# Tuning a minibinder against a bacterial DNA repair methyltransferase

The target is a bacterial methylated-DNA--[protein]-cysteine S-methyltransferase.

Target sequence: MIRLDLCTEFQQKVLRTEHGIPRGHVSTYQRIAGYLGKPLGARAVGSALANNPFPLIIPCHRAIRSDRTLGGYQGGVGMKRALLEMESISFDDSGRVAAADFFY

Starting binder sequence: QNISKETREMVKEHLSIIKELVEFIAAKGNLSKKLGRNIFRAIKKSLNLLSDEYDELIEEIKEDLAAFFNDGDYEAAERFLRKIRKAIQ

Backbone model:
Amino acid sequence: MIRLDLCTEFQQKVLRTEHGIPRGHVSTYQRIAGYLGKPLGARAVGSALANNPFPLIIPCHRAIRSDRTLGGYQGGVGMKRALLEMESISFDDSGRVAAADFFY
Amino acid sequence: QNISKETREMVKEHLSIIKELVEFIAAKGNLSKKLGRNIFRAIKKSLNLLSDEYDELIEEIKEDLAAFFNDGDYEAAERFLRKIRKAIQ
């Protein structure tokens, strides 16, 4: 049985905020941290998403780094890219996300 | 008695994401062995966390997903999709 109590309260907030990113859009760890009222918390957000025990239940693939690189993902960077491409997100020649705007 | 409604909806969303990923990968028809192993490993880890209520379904779809992602068995992908469509309804 899945136990959501494996997630800290902060991690739950981060996961819910990331889940709010619509399909076909991305945000950054920095913008998620700002939305949560923690403007210096981008690294903590990234760690919370990287340690997500349910990477496919809550789609952690829609949060990326501010420099448009993917960051970490429990399924590996290749899977994160596949999930984003499934949602019609484009990548440039250097492998960075080419989205026009970030959500949040 | 019941796993919370929230938990059931999360499980259905999880299975739906896996279904969509399988559909996307199968439609491309160009799955590398390295990518397939990495995807299956992540899916298997995630499915193992869902256990008790869905144990029989989970074991059946793991077999189909392994055949698809590791061995390129597209008929196994179709078997998986049929089972998931029924389970999500």

All structures here are computed, and their consequences for binding are predictions that no experiment has checked.

## L21V/L49R

Binder L21, in helix 1, rests against target L83 and M86, while L49, in helix 2, meets target F54. The variant is inferior to the starting design by the score, and the model cannot place it reliably. Shortening one leucine and replacing the other with a charged residue probably weakens the hydrophobic fit.

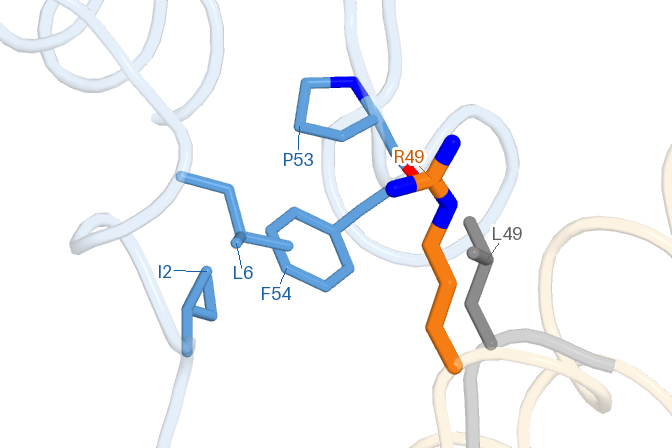
L49R near target P53 and F54, with the old side chain gray, the new one orange and target residues blue. In every panel, a dashed line is a polar contact in that particular model; the discussion ignores those that don't recur across predictions.

## E13P/E20D

Binder E13 only grazes target H19, whereas E20 forms a salt bridge with target R23 and touches M86. This pair comes out behind in the prediction, with an uncertain binding geometry. Proline may distort helix 1, and aspartate may be too short to reach R23 comfortably.

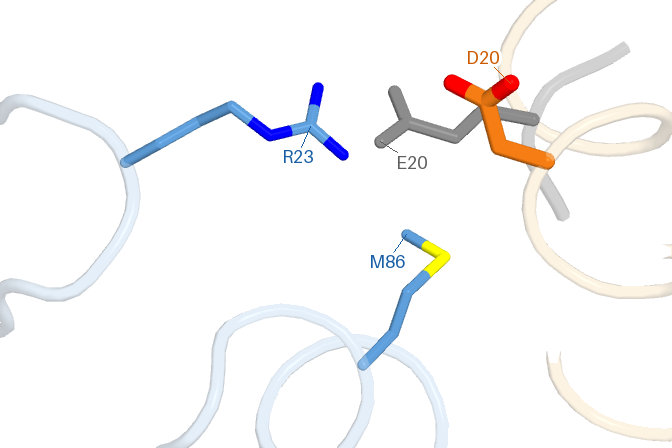
E20D beside target R23 and M86.

## E20M/L21A

These binder neighbors together contact target R23, L83 and M86. The result is far inferior by the score, and no dependable arrangement emerges. Methionine cannot form the salt bridge and alanine gives up most of leucine's surface, so either could be responsible.

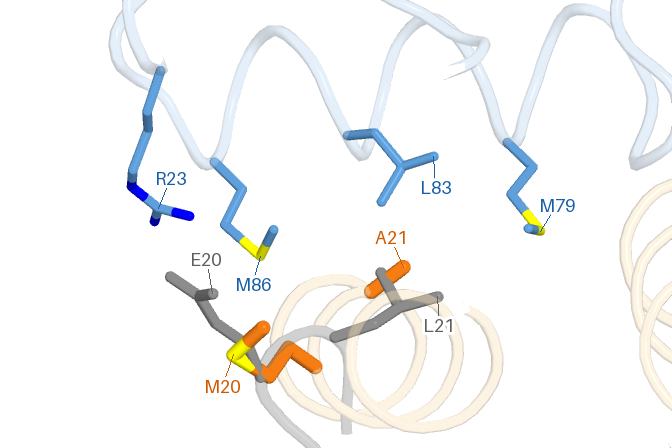
E20M/L21A with target R23, M79, L83 and M86.

## F24H/L50V

Binder F24, in helix 1, lies against target E85 and M86, and L50, in helix 2, brushes target I57. The variant comes out ahead in the prediction and becomes the current lead.

H24 keeps the same partners, and V50 meets target I2. Binder T7 also reaches I2 and L21 adds target M79 and A82, although L35 leaves target G78. A polar ring may suit the acidic E85 better than phenylalanine does, but the credit could belong to either change.

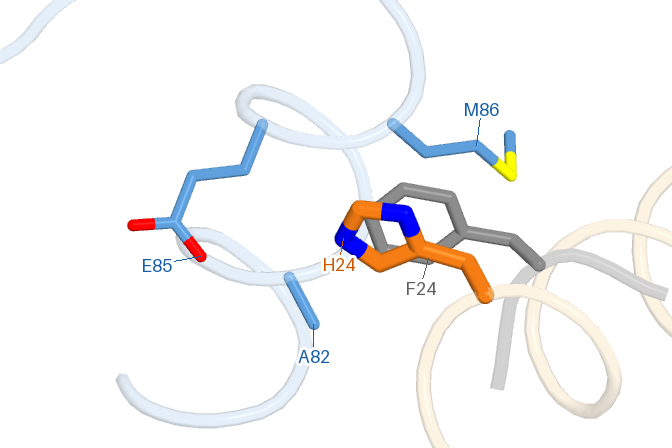
F24H beside target A82, E85 and M86.

## H14R/H24F

Binder H14, in helix 1, sits against target L56 and I57 and hydrogen-bonds to their backbone. H24 touches target E85 and M86. By the score, the variant is far inferior to the current lead.

Both replacements keep their neighbors, but R14 lacks the hydrogen bonds, and binder L21 loses target M79 and A82. A charge beside two hydrophobic side chains is plausibly costly, and undoing F24H may add to the penalty.

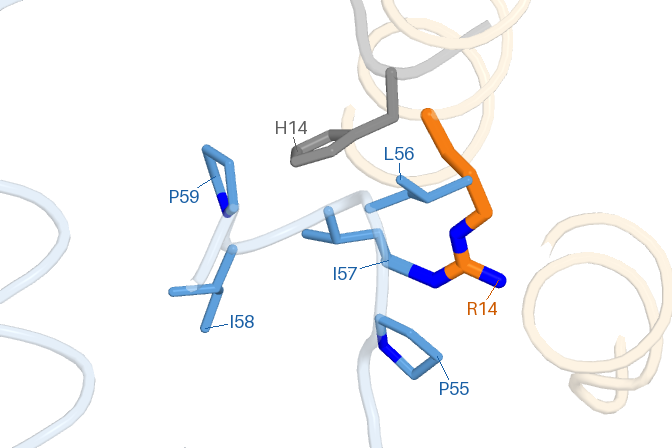
H14R by the target loop from P55 to P59.

## E20I/L21M

Binder E20 pairs with target R23, and L21 now nestles among target M79, A82, L83 and M86. The prediction puts this variant far behind, without settling on a placement. Methionine preserves hydrophobic character at 21, which casts suspicion on the loss of charge at 20, though leucine's shape may matter too.

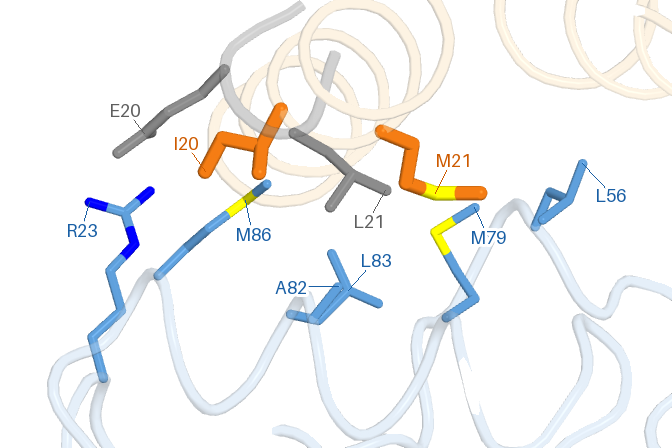
E20I/L21M with target R23, M79, A82, L83 and M86.

## H14Y/S51F

Binder H14 contacts target L56 and I57, while the loop residue S51 has no lasting partner on the target. The combination is inferior by the score.

Y14 still touches both residues but loses the backbone hydrogen bonds, and F51 finds no partner. Binder L21 and L35 both leave target M79, suggesting that the larger ring may shift how the helices sit.

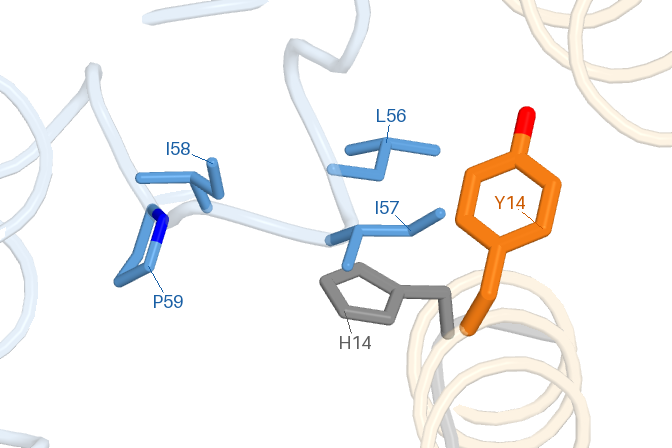
H14Y near target L56, I57, I58 and P59.

## I39H/S46G

In the binder's helix 2, I39 leans on target M79 and S46 on target I57. This variant falls far behind in the prediction, and its position on the target is unresolved. Histidine brings polarity to a hydrophobic contact, while glycine removes a side chain and tends to loosen helices. Either could explain the loss.

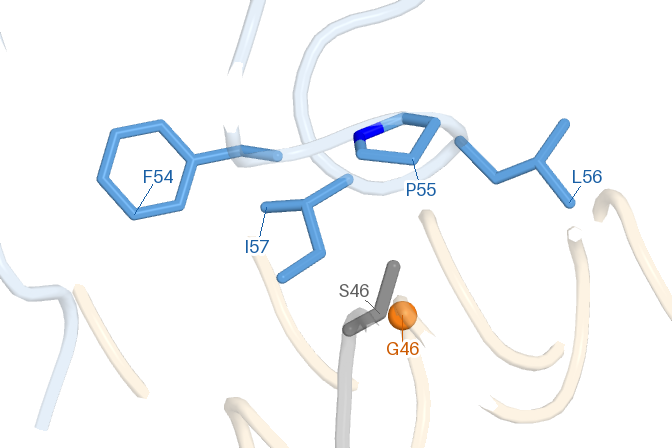
S46G beside target F54, P55, L56 and I57.

## L35A/L49K

Binder L35, in helix 2, touches target M79, and L49 covers target P53 and F54. The variant proves far inferior by the score.

A35 no longer reaches the target, and K49 keeps only F54. Binder L21 also loses M79. Thinner hydrophobic coverage at both ends of helix 2 is a likely cause.

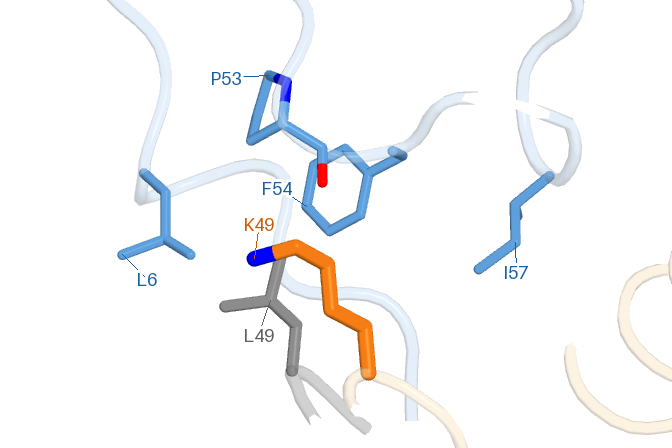
L49K near target P53, F54 and I57.

## I3M/N38S

The binder's loop residue I3 makes no consistent target contact. N38, in helix 2, lies against target G75 and hydrogen-bonds to its backbone. The pair comes out behind in the prediction.

M3 stays clear of the target. S38 preserves the hydrogen bond but not the snug contact, and binder L21 loses target M79 and A82. Serine may be too small to fill this space.

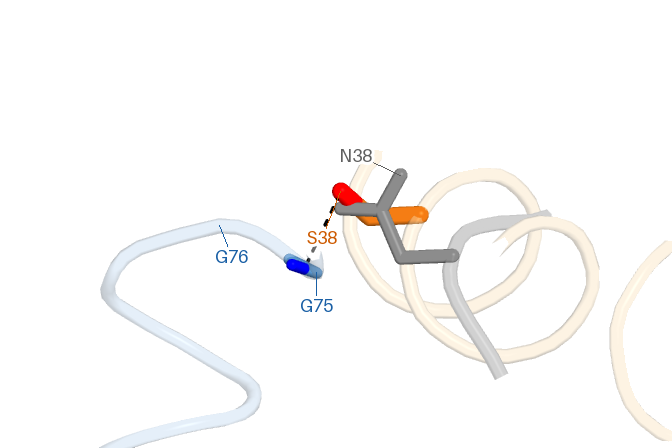
N38S beside target G75 and G76.

## H14L/A42I

Binder H14 engages the side chains and backbone of target L56 and I57, while A42, in helix 2, touches only target M79. The variant is far superior by the score and takes over as the current lead.

L14 stays against L56 and I57 without the hydrogen bonds, and I42 spreads across target P55, L56, Q74, G75 and M79. Binder M10, H24 and L35 gain contacts, while T7 and L21 lose some.

Isoleucine appears to fill space that alanine left empty, and leucine matches its aliphatic neighbors, though their contributions cannot be separated. Histidine's hydrogen bonds are evidently dispensable here, so the earlier arginine and tyrosine may have suffered more from charge or shape.

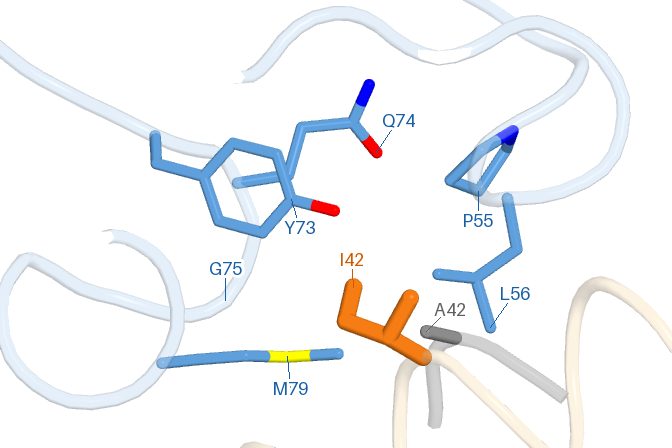
A42I among target P55, L56, Y73, Q74, G75 and M79.

## N38Y/I43L

Binder N38 touches target G75, and I43, also in helix 2, has only glancing contact with target L56. The prediction leaves this variant far behind the current lead.

Y38 reaches target Y73, Q74, G75 and M79 and hydrogen-bonds to Q74, while L43 falls out of contact. Binder E13, I17 and I18 gain contacts as M10, H24 and L35 lose some. The bulky ring may tilt the binder, enlarging one contact at the expense of the overall fit.

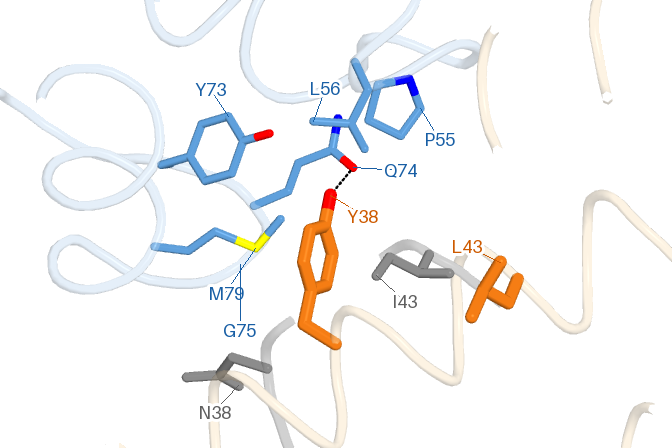
N38Y/I43L with target L56, Y73, Q74, G75 and M79.

## L21K/R41D

Binder L21 contacts target L83 and M86, and R41, in helix 2, hydrogen-bonds to the backbone of target Q74. The outcome is far inferior by the score, with no trustworthy model of the complex. Lysine probably puts charge into a hydrophobic patch, and aspartate cannot replace arginine as a long hydrogen-bond donor.

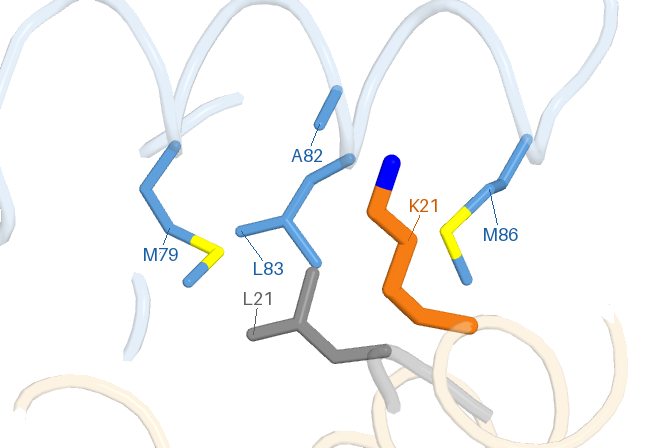
L21K facing target M79, A82, L83 and M86.

## H24K/L35K

Binder H24 rests on target A82, E85 and M86, and L35 on target G78 and M79. This variant comes out behind in the prediction.

K24 retains its neighbors and adds a salt bridge to E85, but K35 disengages and binder I42 loses target L56. An exposed ion pair may be worth less than the hydrophobic contacts given up.

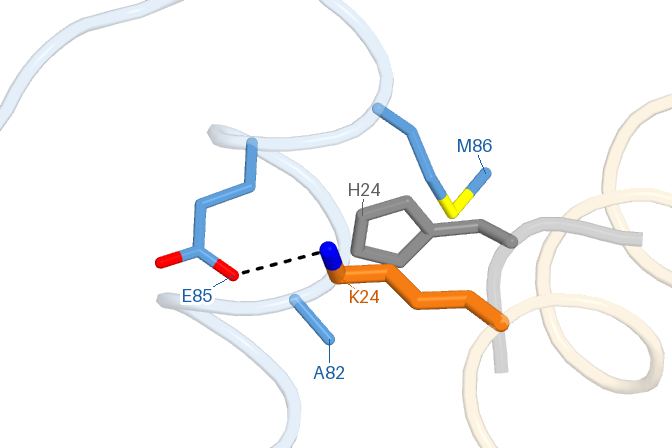
H24K beside target A82, E85 and M86.

## V11A/E53V

Neither binder V11, in helix 1, nor E53, in a loop, has a persistent contact with the target. The variant is superior by the score and becomes the current lead.

The new residues also stay off the target, so contacts do not explain the gain. An effect on the binder's own fold is possible, since alanine favors helices more than valine does.

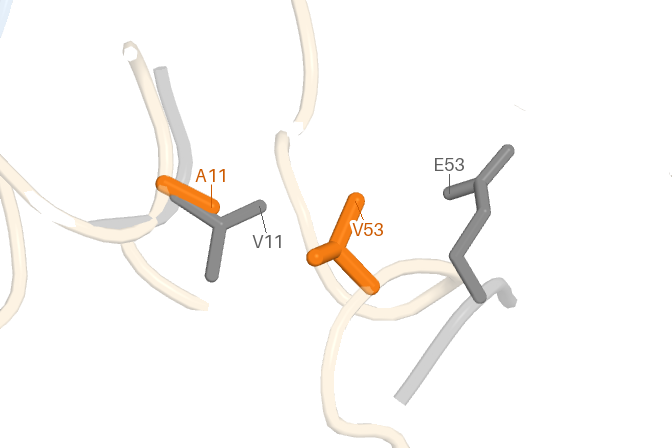
V11A/E53V, with no target residue close enough to show.

## T7E/L21Y

Binder T7, in helix 1, has no regular target partner in the current lead, while L21 meets target L83 and M86. The variant lands far behind in the prediction.

E7 touches target M1, and Y21 adds target M79 and A82. However, binder H24 loses target E85, L35 loses M79 and I42 loses L56. Tyrosine may be crowding the surrounding contacts.

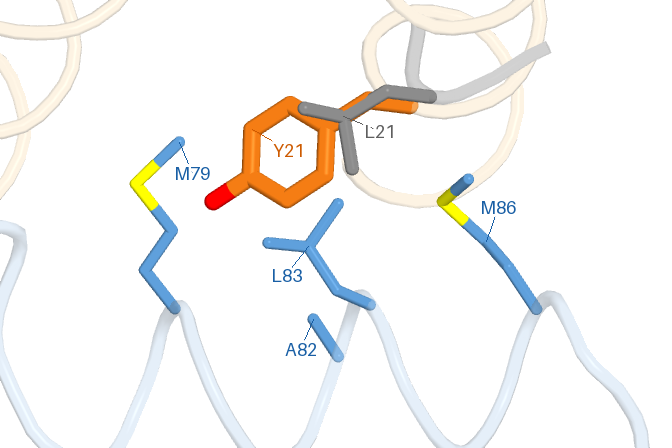
L21Y among target M79, A82, L83 and M86.

## L21Y/S51K

Tyrosine again replaces the binder leucine facing target L83 and M86, this time alongside a change at the noncontacting S51. By the score, the result is far inferior.

Y21 again extends to target M79 and A82, and K51 stays away. Binder H24 and N38 gain hydrogen bonds, but L35 loses target G78 and M79. A similar decline with a different companion points toward tyrosine as the cause.

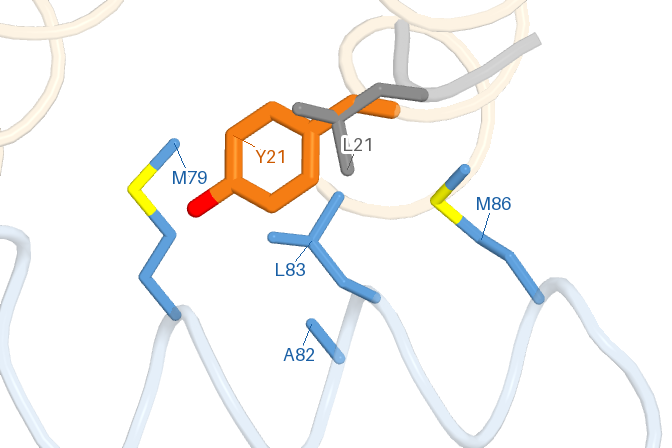
L21Y with target M79, A82, L83 and M86.

## S32T/L65A

Binder S32, in a loop, and L65, in helix 3, both lack stable target contacts. The variant comes out about level in the prediction, and the current lead is kept. Neither replacement engages the target, which is consistent with tolerance at these positions.

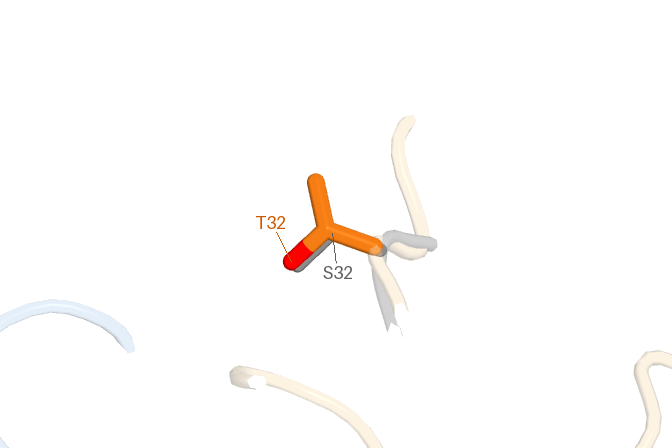
S32T, with no target residue near enough to draw.

## L21Y/H24F

Binder L21 contacts target L83 and M86, and H24 contacts target A82, E85 and M86. This pair comes out far behind in the prediction.

Y21 picks up A82 while F24 loses it. Every variant carrying Y21 fares poorly, which suggests that its ring fits this site less well than leucine despite touching more of it.

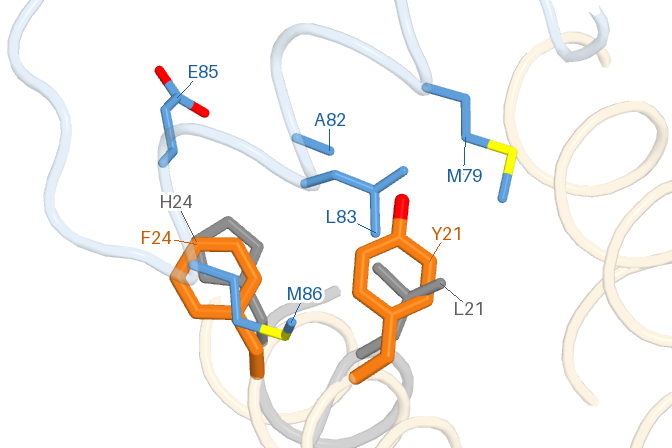
L21Y/H24F beside target M79, A82, L83, E85 and M86.

## The resulting design

The best design carries V11A/H14L/F24H/A42I/L50V/E53V. It is far superior to the starting binder by the score, and its interface is modeled with confidence.

Final binder sequence: QNISKETREMAKELLSIIKELVEHIAAKGNLSKKLGRNIFRIIKKSLNLVSDVYDELIEEIKEDLAAFFNDGDYEAAERFLRKIRKAIQ

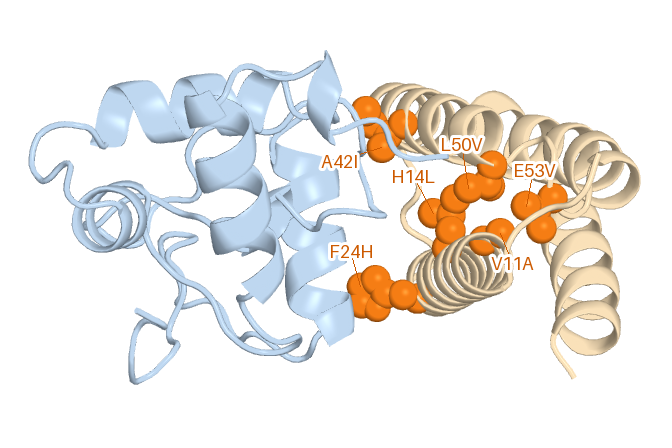
The whole final complex, with the target pale blue, the binder pale orange and side chains that differ from the start as orange spheres.

## What this target wants from a binder

The predictions favor well-sized aliphatic side chains at the center of the interface, although each preference is inferred from paired changes. On binder helix 1, L14 covers target L56 and I57, M10 meets I2 and I57, and L21 fits against L83 and M86. On helix 2, L35 and I39 cover target M79, I42 spans the space between M79 and the loops bearing P55 and Q74, and L49 meets F54 and I57.

Around this core, the favored residues are polar. Binder E20 and K28 form salt bridges with target R23 and E85, and H24 lies against A82, E85 and M86. Binder N38, R41 and S46 hydrogen-bond to the backbone of target G75, Q74 and P55 respectively, and K45 also bonds to Q74.

The modeled results argue against positive charge at binder positions 14, 21, 35 and 49, against tyrosine at 14, 21 and 38, and against shrinking L21, L35 or N38. They also favor keeping glutamate at 20 and avoiding proline or glycine within the binding helices. An added contact appears worthwhile only when the rest of the interface stays well seated.